# Redesigning a minibinder for a Brachycera Sm domain-containing protein

The target is an Sm domain-containing protein from Brachycera.

Target sequence: MENDPILKPAPPAEALSECRENLRKWLGKPFRVVITDGRILQGIFNCTDKDANIVLTMSDEYLEEGQEARHLGSVMIPGKHIVSVHVDSSMLVNVI

Starting binder: MYDILKDLLQALDSISDEFTFMLVDNKEIRKEIKKFFKKMMKKGNPELKKFAKIVLKALEEEDEEEE

Co-folded model of the target and the binder:
């Protein structure tokens, strides 16, 4: 019988705390966000919500990697438009 | 650089019932964000206005609780 009922354990309290800790650790750090139309937005990650909407401050916009940046200041990126989010290796403590 | 999108989405989904938004704990940046969202209340689309209203309400309530 291929579809037995599956127990879905609730996340343990430590896992939820770890998720919240990760979010707190990322807040205030430089983010490089690629969006669905290929633009790259780089700025300081200062606000997010449950739908993964992201607010960056002091942000720069690149139409393509390596192109001249356009300064945008504060910007909100809808979560549904996010393709990738990159952070500096220093934020990953003990990463080569 | 490292791509953290999956980790970010997983973290937000895991605690979504516990919070509406997260904002950096820095008074100068909070002031800038407040200005940004006030502009979005006037110019933003309905979805952006909804988010802006939630953030602004919470920030104003925190100011009132400070003595």
């Amino acid at each position: 019988m291929e579809n037995d009922p599956i127990l879905k354990p609730a996340p343990p309290a430590e896992a939820l705390s770890e998720c919240r800790e990760n979010l707190r650790k990322w807040l205030g750090k430089p983010f490089r966000v690629v969006i669905t139309d290929g633009r790259i937005l780089q700025g300081i990650f200062n606000c997010t919500d449950k739908d993964a909407n992201i607010v960056l401050t002091m942000s720069d916009e690149y139409l393509e990697e390596g192109q001249e940046a356009r300064h945008l200041g504060s910007v909100m990126i809808p979560g549904k438009h996010i393709v990738s989010v990159h952070v500096d290796s220093s934020m990953l403590v003990n990463v080569i | 650089m490292y791509d953290i999108l999956k980790d970010l989405l997983q973290a937000l989904d895991s605690i979504s019932d516990e919070f509406t938004f997260m904002l950096v704990d820095n008074k100068e940046i909070r002031k800038e964000i407040k200005k940004f969202f006030k502009k979005m209340m006037k110019k933003g689309n309905p979805e952006l206005k909804k988010f802006a209203k939630i953030v602004l309400k919470a920030l104003e309530e925190e100011d009132e609780e400070e003595e």

All structures here were modeled, so every effect on binding is a prediction rather than a measurement.

## Trial 1

The first swaps were Y to W at position 2 and L to F at position 8. Binder Y2 had hydrogen-bonded backbone to backbone with target V87 and touched S89 and L92; L8, in the first helix, rested on target W26.

The variant ranked about the same and was dropped. W2 kept only the hydrogen bond, while F8 reached further, adding target L23, F45, T48, A52 and I54, with no net benefit.

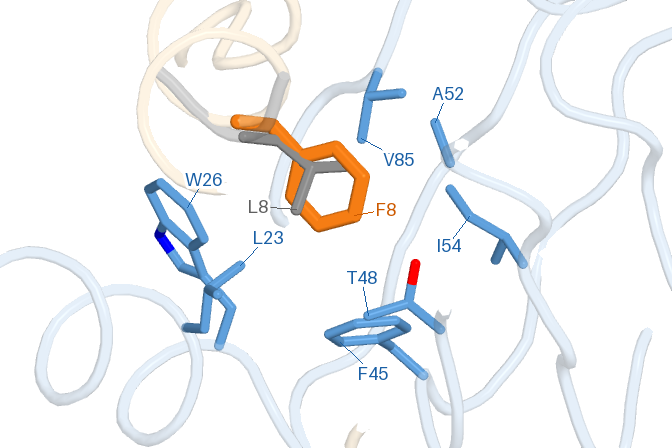
L to F at position 8 near target W26, F45 and I54, with the old side chain gray, the new one orange and target residues blue. The close-ups each come from a single predicted structure, whose polar contacts are dashed; the discussion ignores those that don't recur across predictions.

## Trial 2

V to R at position 55 altered a third-helix residue that had grazed target C47.

It ranked far worse, and no reliable pose emerged. A long, charged side chain may not have fitted this largely internal-looking site.

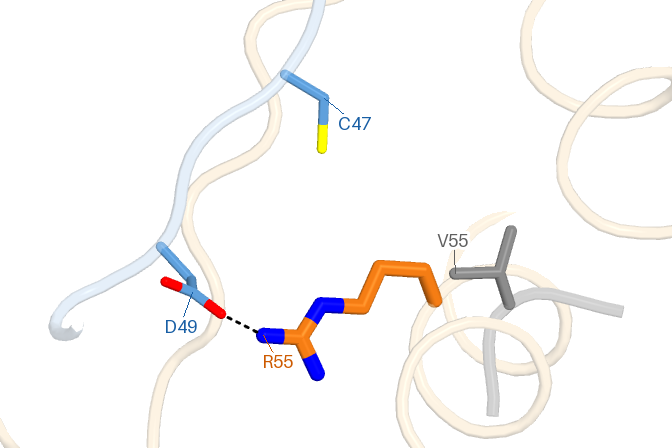
V to R at position 55, beside target C47 and D49.

## Trial 3

D to N at position 3 changed a loop residue that touched target H86 and hydrogen-bonded to the V85 backbone.

Predicted binding was essentially unchanged, so the starting design stayed. N3 kept both interactions and added target S84, suggesting that the charge was dispensable.

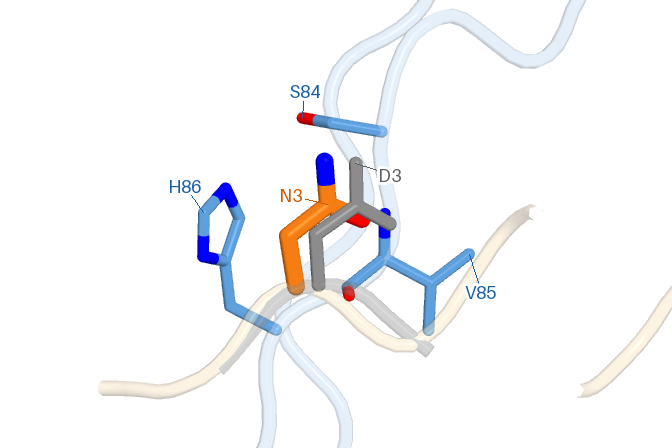
D to N at position 3, against target S84, V85 and H86.

## Trial 4

A to I at position 11 came with V to I at position 24. Helical A11 had faced target C19 and L23; loop residue V24 touched target L27 and shared a backbone hydrogen bond with N46.

This was a better predicted binder and became the running best. I11 lay against target C19 and W26, and I24 retained valine's contacts. Larger hydrophobic side chains plausibly covered the target's helix better, though neither swap was tested alone.

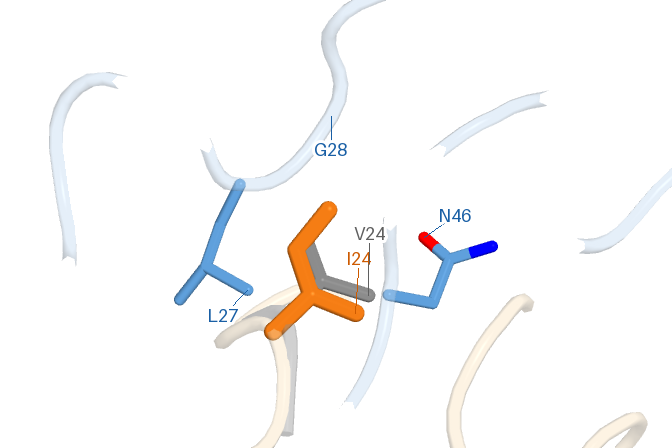
V to I at position 24, near target L27, G28 and N46.

## Trial 5

Y to W at position 2 was paired with F to M at position 37. Y2 had bordered target V87, S89 and L92, and F37, in the second helix, had leaned on target V55.

The pair ranked worse. W2 moved toward target P30, F31, R32 and Q42, while M37 met M76. Binder D3 traded its hydrogen bond to target V85 for one to V87, so a displaced N-terminus may have contributed.

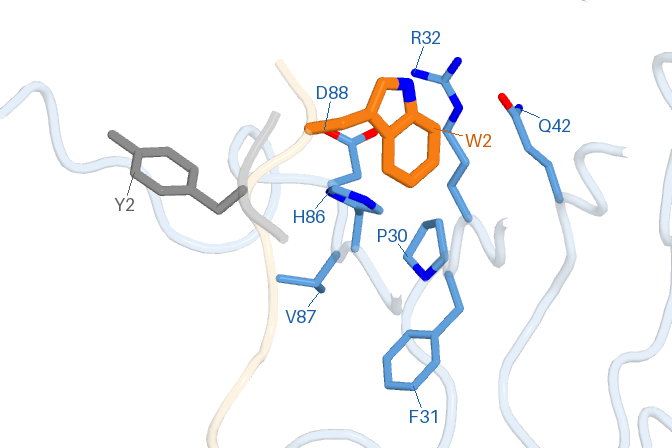
Y to W at position 2 near target P30, R32 and V87, with the old binder overlaid on the new pose.

## Trial 6

Next came Y to K at position 2 and E to K at position 47. Y2 had bonded to target V87, and E47, in the third helix, had formed a salt bridge with target K80.

The variant was predicted to bind more weakly. K2 only brushed the target's V85–V87 strand, and K47 made no lasting contact. Losing the ring or placing lysine near lysine could each have been responsible.

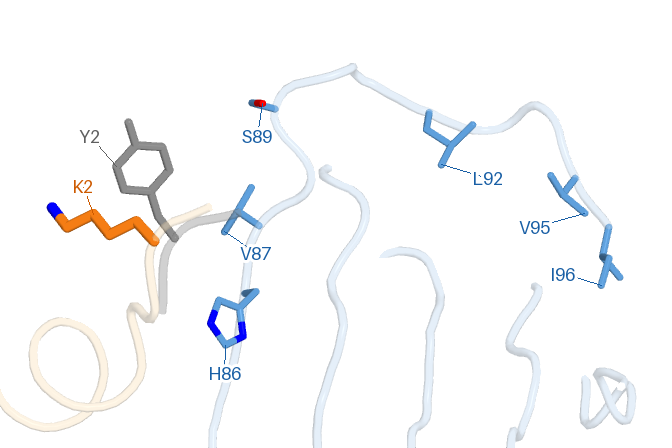
Y to K at position 2, near target V87, S89 and L92.

## Trial 7

Y to F at position 2 removed a hydroxyl from the residue beside target V87. F to D at position 51 replaced a third-helix ring touching target C47, D49, N53, V55 and M76.

The result was a far poorer predicted binder, with no trustworthy pose. Repulsion between the new aspartate and target D49 seemed the likelier cause, but the swaps were not separated.

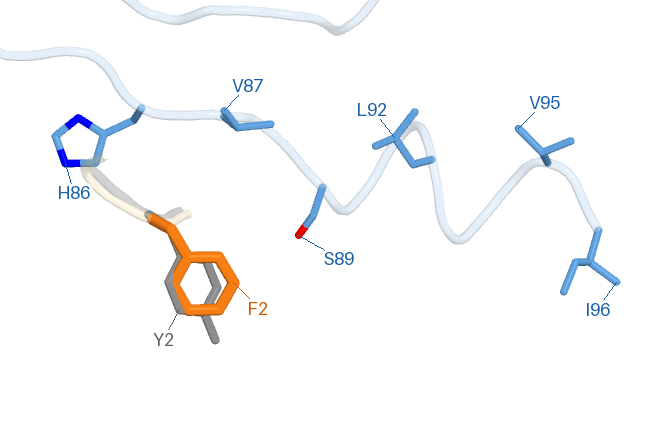
Y to F at position 2, near target H86, V87 and L92.

## Trial 8

M to S at position 1 accompanied D to N at position 3. M1 had rested on target H86 and V87, and D3 had touched S84 and H86 while bonding to the V85 backbone.

This ranked better, and both swaps were carried forward. S1 made only glancing contact, and N3 preserved aspartate's interactions. The asparagine's earlier neutrality hinted at a role for serine, but the contacts did not explain the gain.

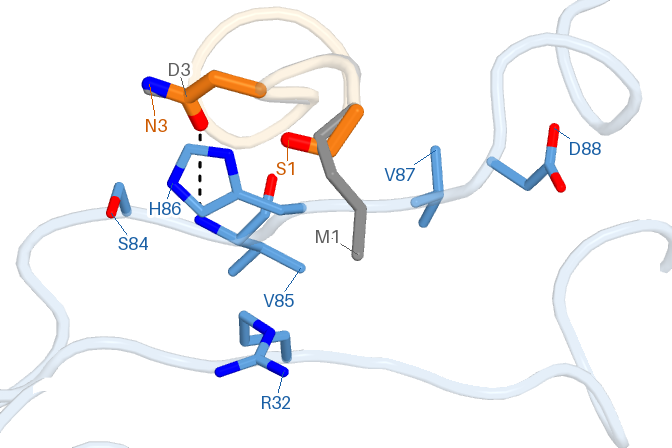
M to S at position 1 and D to N at position 3, along target S84 to D88.

## Trial 9

Y to W at position 2 was now tried alone. The tyrosine had touched target L92 and bonded to the V87 backbone.

It was a poorer predicted binder. W2 again spread over target P30, F31, R32 and Q42, among others, without the backbone bond. The bulkier ring apparently favored a less suitable arrangement, despite touching more of the target.

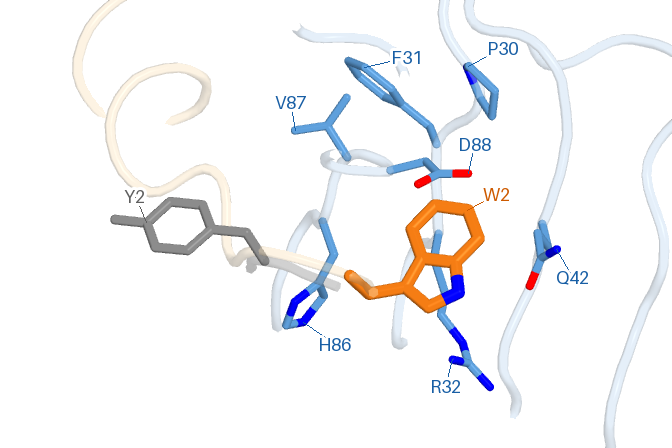
Y to W at position 2 near target F31, R32 and Q42, with the old binder overlaid on the new pose.

## Trial 10

I to K at position 24 was combined with I to M at position 29. I24 had contacted target L27 and N46; I29, in the second helix, also touched N46.

The variant ranked far worse and could not be placed with confidence. A charge against hydrophobic L27 was a plausible problem, although the methionine may have shared the blame.

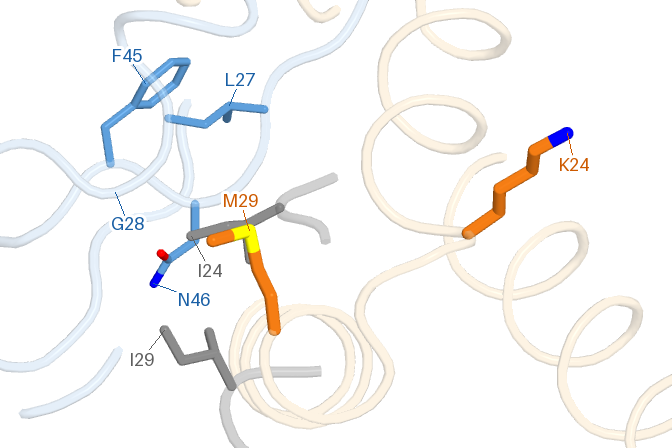
I to K at position 24 and I to M at position 29 near target L27 and N46, with the variant overlaid on the earlier pose.

## Trial 11

The swaps were I to L at position 4 and F to R at position 19. I4 had nestled among target W26, F31, V85 and V87, bonding to the V85 backbone. Loop residue F19 had covered target T48, D49 and K50.

Weaker binding was predicted. L4 kept isoleucine's contacts, whereas R19 found no stable partner, even with D49 nearby. That pointed toward the lost ring, though binder Y2 also let go of target V87 and L92.

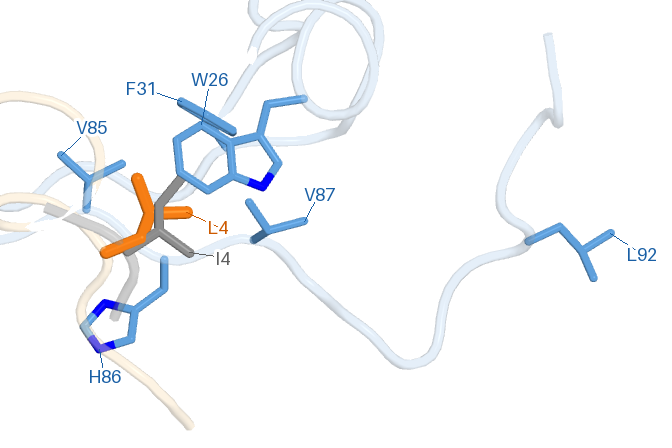
I to L at position 4, among target W26, F31, V85 and V87.

## Trial 12

I to Y at position 33 enlarged a second-helix residue lying against target N46.

It ranked far worse. Y33 hydrogen-bonded to N46 and reached target T57, but binder I29 lost touch with N46. Crowding was possible; the contacts alone did not account for so large a drop.

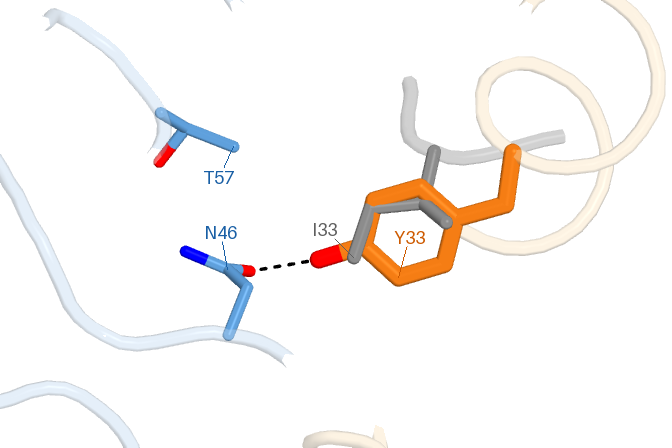
I to Y at position 33, beside target N46 and T57.

## Trial 13

I to L at position 15 came with S to G at position 16, where the first helix ended. I15 had touched target R20, and S16 had skimmed K50.

Predicted to bind more tightly, this became the running best. L15 met both target C19 and R20, G16 made no steady contact, and binder F36 and F51 gained target V55. Leucine's shape or glycine's backbone freedom may have improved the seating.

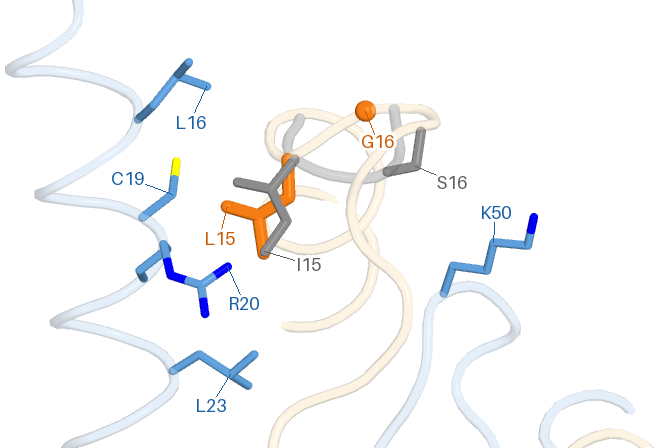
I to L at position 15 and S to G at position 16, near target C19, R20 and K50.

## Trial 14

L to F at position 8 returned on its own, replacing the leucine on target W26.

The ranking hardly moved, and leucine stayed. F8 again added target L23, F45, T48, A52 and I54, but binder Y2 lost its contacts with V87 and L92, perhaps offsetting the extra burial.

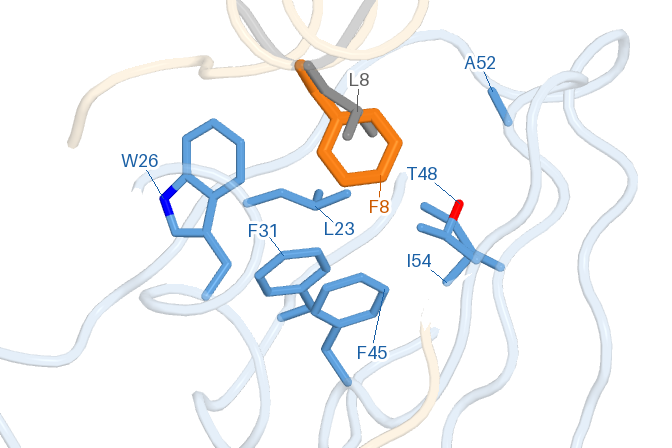
L to F at position 8, among target L23, W26, F45 and I54.

## Trial 15

E to Q at position 47 neutralized the salt-bridge partner of target K80.

It ranked about the same and was not kept. Q47 only brushed target D51, N53 and K80, so the salt bridge probably contributed little.

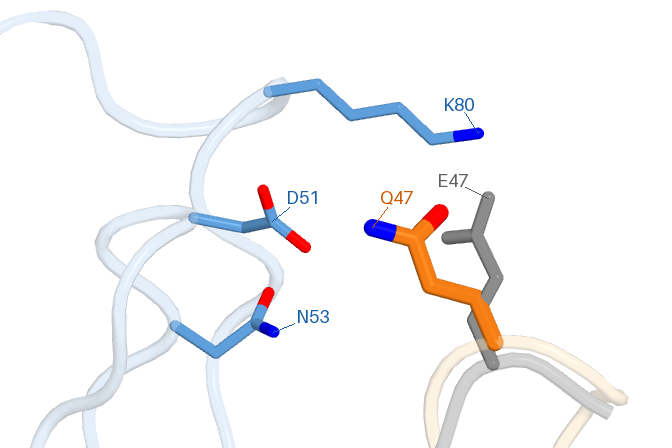
E to Q at position 47, near target D51, N53 and K80.

## Trial 16

F to S at position 51 removed the ring contacting target C47, D49, N53, V55 and M76.

This was a better predicted binder and was kept. S51 hydrogen-bonded to target D49 and N53. A small, neutral hydroxyl probably suited these polar neighbors better than either a bulky ring or aspartate's negative charge.

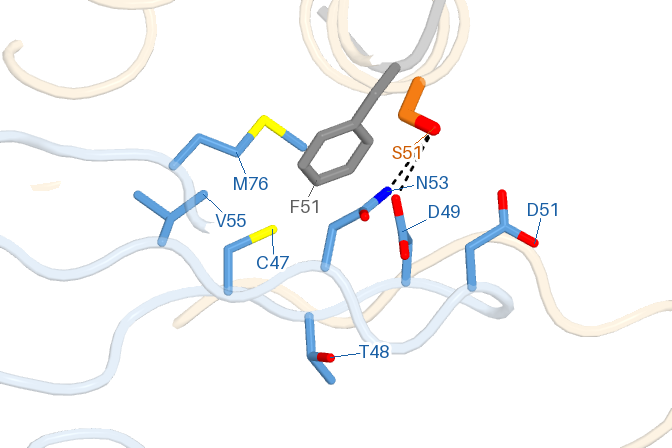
F to S at position 51, near target D49 and N53.

## The final design

The overall best came from trial 16 and ranked far better than the start, with a confidently modeled interface. It carried S1, N3, I11, L15, G16, I24 and S51.

Final binder: SYNILKDLLQILDSLGDEFTFMLIDNKEIRKEIKKFFKKMMKKGNPELKKSAKIVLKALEEEDEEEE

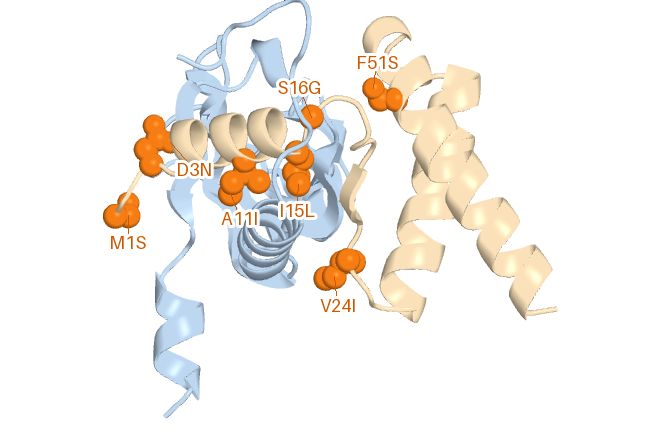
The final complex, with the target pale blue, the binder pale orange and side chains changed from the start as orange spheres.

## What the target wants

The predictions favor a hydrophobic interface framed by backbone hydrogen bonds, from binder N3 and I4 to target V85, and from binder T20, M22 and I24 to target K50, T48 and N46. Aliphatic side chains suit binder positions 4, 8, 11, 15 and 24, along the target's helix from C19 to W26 and neighboring L27. Binder F19 covers target L23, D49 and K50, while F36, F37, M40 and L48 surround target M76.

They also favor serine at binder position 51, tyrosine over tryptophan at 2, and isoleucine over tyrosine at 33. Position 47 accepts glutamate or glutamine. Arginine at binder position 55 is best avoided, as, on the evidence of paired swaps only, are positive charges at 2, 19, 24 and 47 and aspartate at 51. Larger rings that simply touched more of the target brought no predicted gain.